The target is a cyclase from Labedella, possibly one domain of the full protein.

Target sequence: MTVRLHLETVLPVPPGVAFDLARDLDAHLASMRSSGERIVAGRTGGLIGAGEFVAWRARHLGLPFTLMSRITAFEEGEMFVDEEIAGPFRSLRHEHRFSGHPDGCLMTDHIVFQAPFGPMGRVAERFVLERYMRELIEERNRHLVGAARESRSFLSGTSAQP

Starting minibinder sequence: MLFNDFEEIMEENLEDFEYFDEEFRKNLKKRTLAKVKEEYGLDLKDNYSLTFKNVEGYIAVTLEHEELPFPFPTVFKKPKEEEEE

The predicted pose of the binder on its target:
Amino acid sequence: MTVRLHLETVLPVPPGVAFDLARDLDAHLASMRSSGERIVAGRTGGLIGAGEFVAWRARHLGLPFTLMSRITAFEEGEMFVDEEIAGPFRSLRHEHRFSGHPDGCLMTDHIVFQAPFGPMGRVAERFVLERYMRELIEERNRHLVGAARESRSFLSGTSAQP
Amino acid sequence: MLFNDFEEIMEENLEDFEYFDEEFRKNLKKRTLAKVKEEYGLDLKDNYSLTFKNVEGYIAVTLEHEELPFPFPTVFKKPKEEEEE
């Protein structure tokens, strides 16, 4: 069973800045305190780029998750794709796109995944995993909006610019 | 051979890892099962599948079993070239 998610978020910074925020492993680690998320393999910080990989370990709903992902497509300032190498899904592909918006940047998330095998997993997958994944990505995106606002506020605070 | 001997092994890029022998796989399997016991309290004996993936300096071993809610990956660092003799 394939699940597809599409989310749109406006970030109050230019697309190039939003693009770098979205792939900043240090910003991601700072935003995921509630899940106890940590890196256990691959790139350990900074801006993840083409062909690089990272493995995350966290707990969600009391269950351990490990997800190892690689950047499989990368267009500087415009888009990148991460795909599961090893993780809780049979497959996971997450496309991130960044484009201009009157208020800064329109960031879109297109996520496609196949849930794991299990006797009862298919019934729960459709509703529970889709809702859970949406909530996780929405939480990540709220943190990105916050990070973008801090970046803009700092620059405004250092100059009398508009 | 439909009982305890089924292990599904999927290997990716392991042709480039010429030292990936049967003893090495058995060691990683043992360590993966130990991790499952640590995290889930389950002492799995049989009817599990293992997928081995070679990823730059690491091997990802993913275990699947019907008692687990989803696939369970464990990531191991590869031995360094200058291992003790």

All structures here were computed rather than measured, and every statement about binding is a prediction drawn from a modelled interface.

The first variant, Thr62→Val, scored below the starting design and was not kept. In the binder's third strand, Thr62 had only grazed target Ala86, whereas valine packed against it. Valine resembles threonine with a methyl in place of the hydroxyl, which suits a nonpolar neighbour, so this contact did not explain the predicted loss.

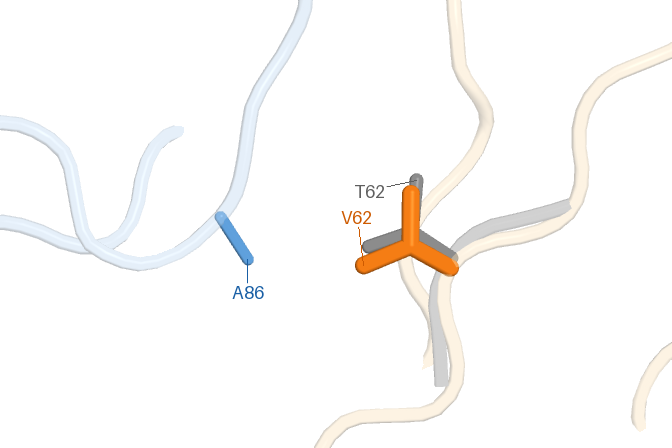
Thr62→Val beside target Ala86, with the old side chain in gray, the new one in orange and target residues in blue. Here and below, any dashes link polar atoms that lie close in one sampled model; only those that persist from model to model count as bonds in the text.

Pro71→Lys, in a binder loop, was predicted to boost binding and became the best design so far. Proline had rested against target Pro88 and Pro116. Lysine gave up Pro116, stayed against Pro88 and formed a backbone-to-backbone hydrogen bond with it. Proline lacks an amide hydrogen and restricts the chain, so the gain plausibly came from freeing the backbone rather than from adding charge. It came even though binder Glu39 lost its salt bridge to target Arg59, and binder Phe70 and Val75 lost contact with target Leu63 and Ala41, respectively.

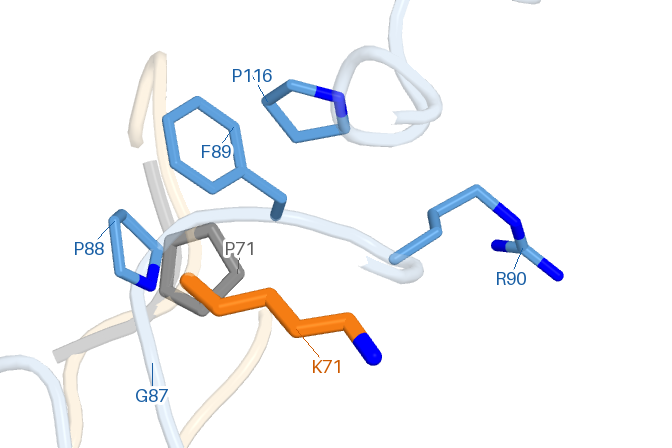
Pro71→Lys with target Gly87, Pro88, Phe89, Arg90 and Pro116.

With Lys71 in place, Thr62→Val was predicted to be neutral and was not adopted. Valine turned a glancing approach to target Ala86 and Gly87 into packing on Ala86, while a salt bridge between binder Glu56 and target Arg70 disappeared. The two effects may have offset each other.

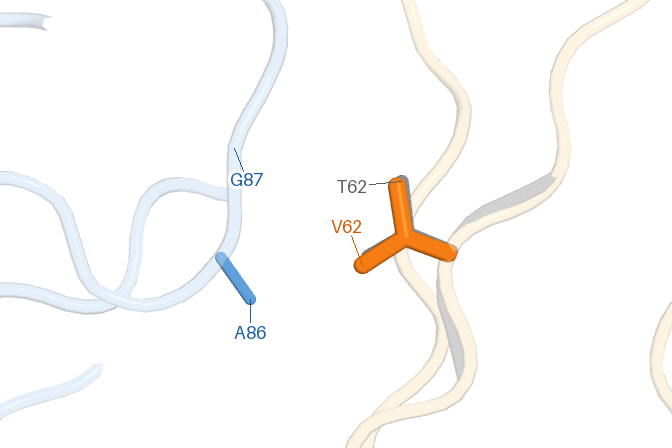
Thr62→Val with target Ala86 and Gly87.

Tyr40→Met, in the binder's first helix, scored level with the best design so far, so tyrosine stayed. The ring lay against target Leu63, and the flexible methionine reached both Leu63 and Pro64. An aromatic ring thus seemed dispensable here, but broader nonpolar contact brought no predicted benefit.

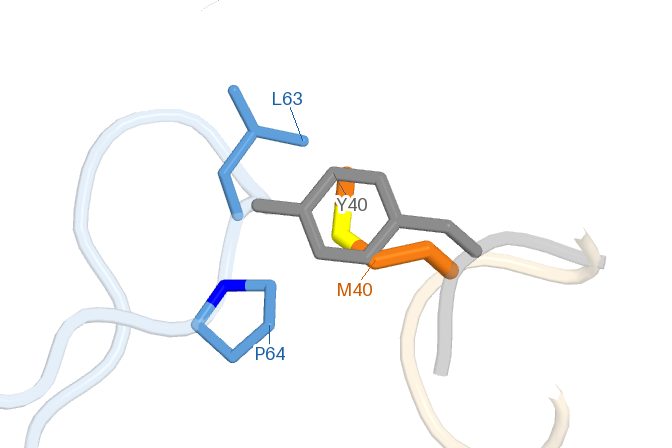
Tyr40→Met with target Leu63 and Pro64.

The variant carrying Val75→Leu was inferior by the score and was discarded. Valine, in the binder's fourth strand, packed against target Met68, and the longer leucine also reached Thr66. Elsewhere, binder Lys71 gained contact with target Pro116 while binder Phe70 lost it. The extra bulk may have shifted the neighbouring loop, and leucine also favors a strand less than the β-branched valine does.

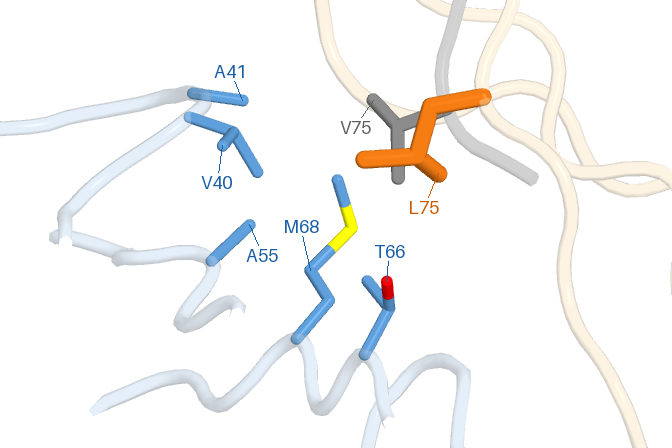
Val75→Leu with target Val40, Ala41, Ala55, Thr66 and Met68.

Phe70→Arg brought a large predicted loss and was rejected. From its loop, the binder's phenylalanine had nestled among target Phe65, Pro88, Pro116 and Leu129, whereas arginine retained only Pro88. A charged, strongly hydrated group is a poor substitute for a ring in such a hydrophobic patch, and the lost packing probably accounted for the drop.

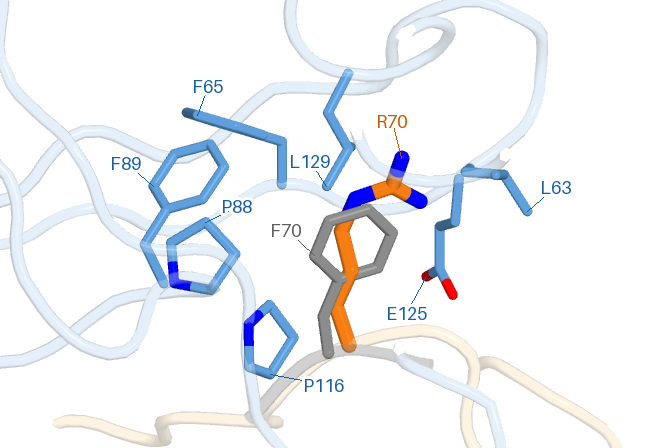
Phe70→Arg with target Leu63, Phe65, Pro88, Phe89, Pro116, Glu125 and Leu129.

Tyr40→Arg was predicted to be beneficial, and it joined Lys71 in the best design so far. Like tyrosine, arginine packed against target Leu63, but it also made a hydrogen bond to the backbone of target Pro64. Its long aliphatic stem can lie along a nonpolar surface while its tip donates to a carbonyl. Since methionine had touched both residues without a gain, the hydrogen bond was the likely advantage.

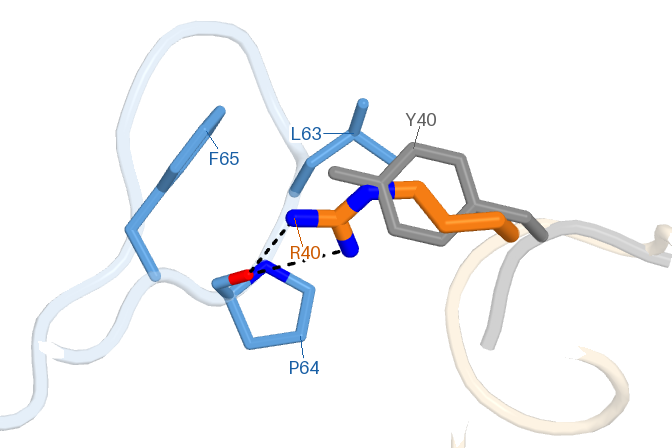
Tyr40→Arg with target Leu63, Pro64 and Phe65.

Pro73→Val, in the binder's fourth strand, left the score essentially unchanged and was not carried forward. Both residues packed against target Thr66, Ala86 and Gly87, suggesting that either compact nonpolar side chain could fill the site. Binder Lys35 no longer sat near the like-charged target Arg57, but that relief gave no net gain.

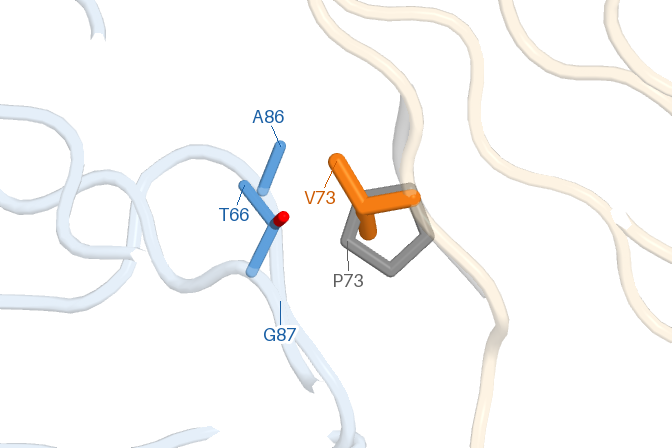
Pro73→Val with target Thr66, Ala86 and Gly87.

Glu39→Met was predicted to diminish binding sharply, so glutamate was retained. In the binder's first helix, it had formed a salt bridge with target Arg57 and leaned on Pro64. The uncharged methionine made no lasting contact with the target, and binder Arg40 next door lost both its packing on Leu63 and its hydrogen bond to Pro64. The salt bridge apparently helped hold this part of the helix in place.

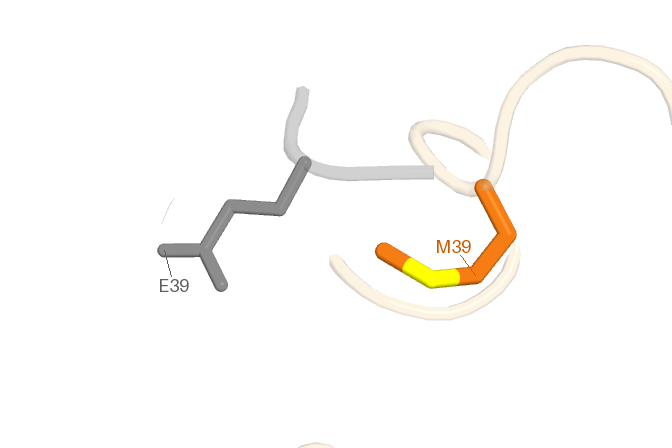
Glu39→Met, with the old binder laid onto the new pose and no target residue near enough to draw.

Thr62→Val, now in the design carrying both Arg40 and Lys71, gave neither a predicted gain nor a loss and was left out. Valine again packed on target Ala86, where threonine only brushed Ala86 and Gly87. Closer contact at this spot had not helped in any of the backgrounds tried.

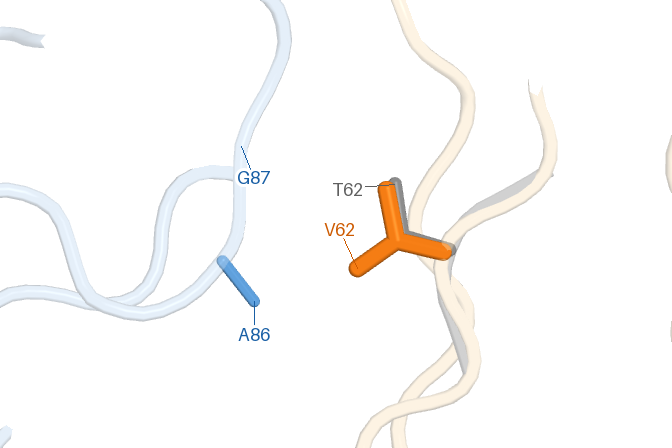
Thr62→Val with target Ala86 and Gly87.

Tyr58→Pro, in the binder's third strand, scored far below the best design so far and was dropped. Proline touched target Ala41 and Phe53 just as tyrosine had, so the contact partners alone did not explain the result. Proline offers much less surface than an aromatic ring and cannot donate a backbone hydrogen bond, so it may have both thinned the packing and disturbed the strand.

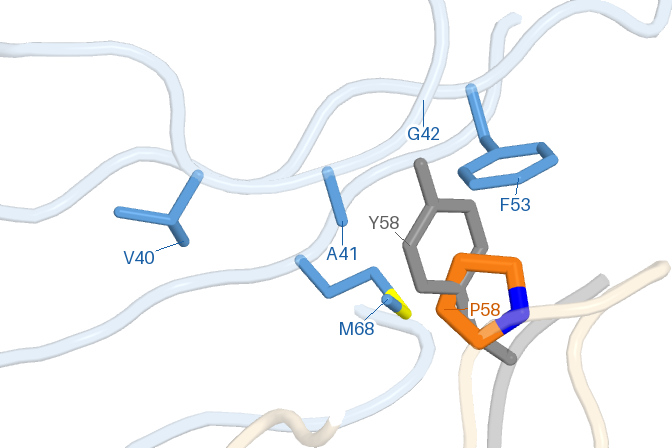
Tyr58→Pro with target Val40, Ala41, Gly42, Phe53 and Met68.

Lys30→Glu was neutral by the score and was not retained. Neither residue at this position in the binder's first helix made steady contact with the target, which probably explains why even a charge reversal mattered so little.

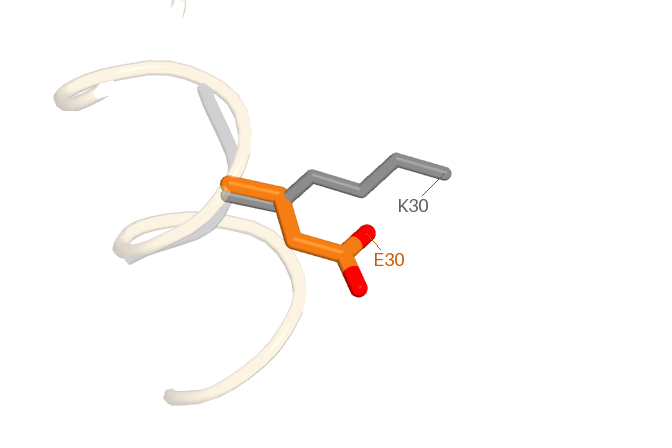
Lys30→Glu, with no target residue close enough to be drawn.

Glu82→Leu scored about the same as the best design so far, which remained unchanged. The position lay in the binder's acidic tail, and neither glutamate nor leucine engaged the target consistently. The added hydrophobic surface seemingly had no partner to bury it.

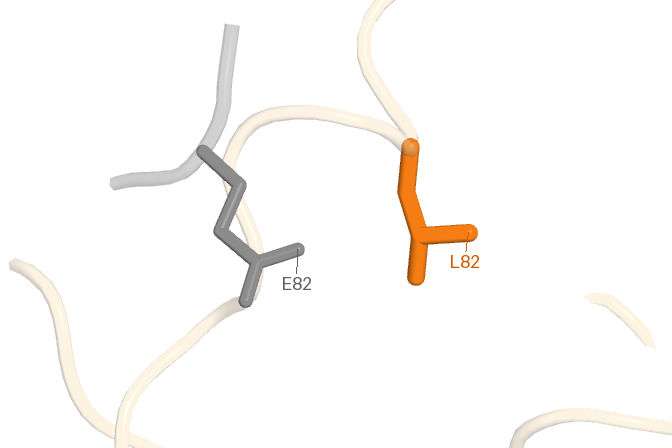
Glu82→Leu, with the old binder laid onto the new pose and no target residue within drawing range.

Tyr58→Met was predicted to be deleterious and was set aside. Methionine kept the contact with target Phe53 but lost Ala41, and binder Val75 came away from target Met68. The loss was milder than with proline, consistent with methionine preserving the backbone while lacking the broad, flat face of tyrosine.

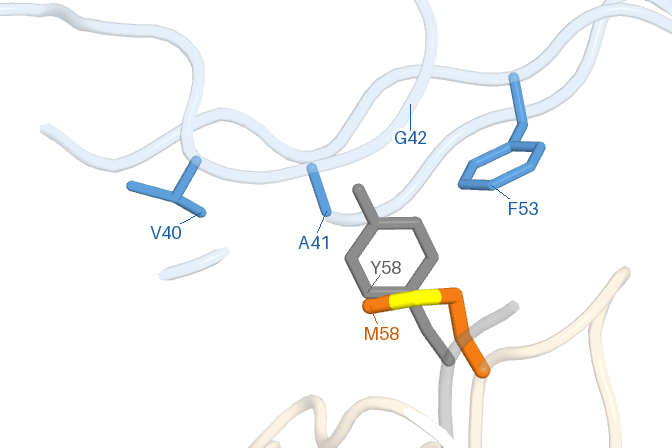
Tyr58→Met with target Val40, Ala41, Gly42 and Phe53.

Phe3→Tyr made no appreciable difference to predicted binding and was not kept. In the loop at the binder's N-terminus, neither ring held a contact with the target, leaving the added hydroxyl no evident role at the interface.

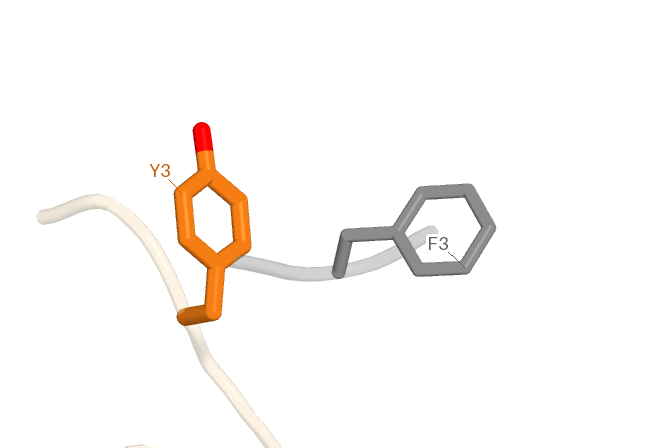
Phe3→Tyr, with the old binder laid onto the new pose and no target residue close enough to show.

The best design overall carried Tyr40→Arg and Pro71→Lys. It scored far above the starting design, and its interface was predicted with confidence.

Final sequence: MLFNDFEEIMEENLEDFEYFDEEFRKNLKKRTLAKVKEERGLDLKDNYSLTFKNVEGYIAVTLEHEELPFKFPTVFKKPKEEEEE

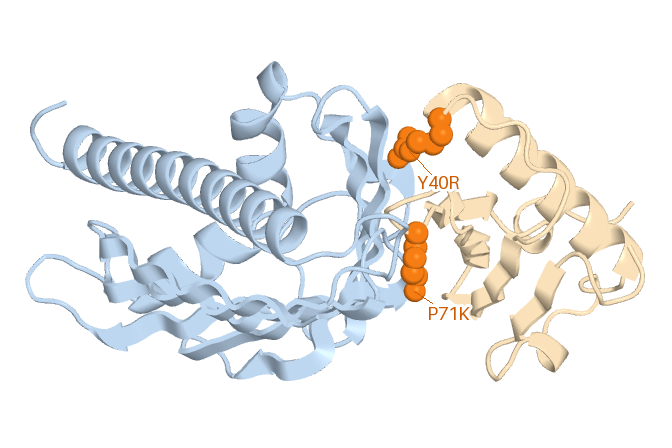
The whole final complex, with the target in pale blue, the binder in pale orange and the side chains that differ from the start as orange spheres.

For this target, the predictions favored hydrophobic packing supported by well-placed polar bonds. They favored aromatic rings at binder position 70, against target Phe65, Pro88, Pro116 and Leu129, and at binder position 58, against target Ala41 and Phe53. On the helix, they favored an acid at position 39 to pair with target Arg57, and a long donor such as arginine at position 40 to reach the backbone of target Pro64. At binder position 71 they favored lysine, whose backbone could bond to target Pro88.

Compact side chains suited the binder's fourth strand, with proline or valine at 73 and valine at 75. Binder Lys53, Val55 and Glu56 also contacted the target around Phe53, Met68 and Ile85, but were never varied. The predictions argued against arginine at binder position 70, proline at 58 or 71, methionine at 39 or 58, and extra bulk at 75. Valine at 62 and the replacements away from the interface offered no predicted benefit, whereas both that did help added a hydrogen bond to the target's backbone.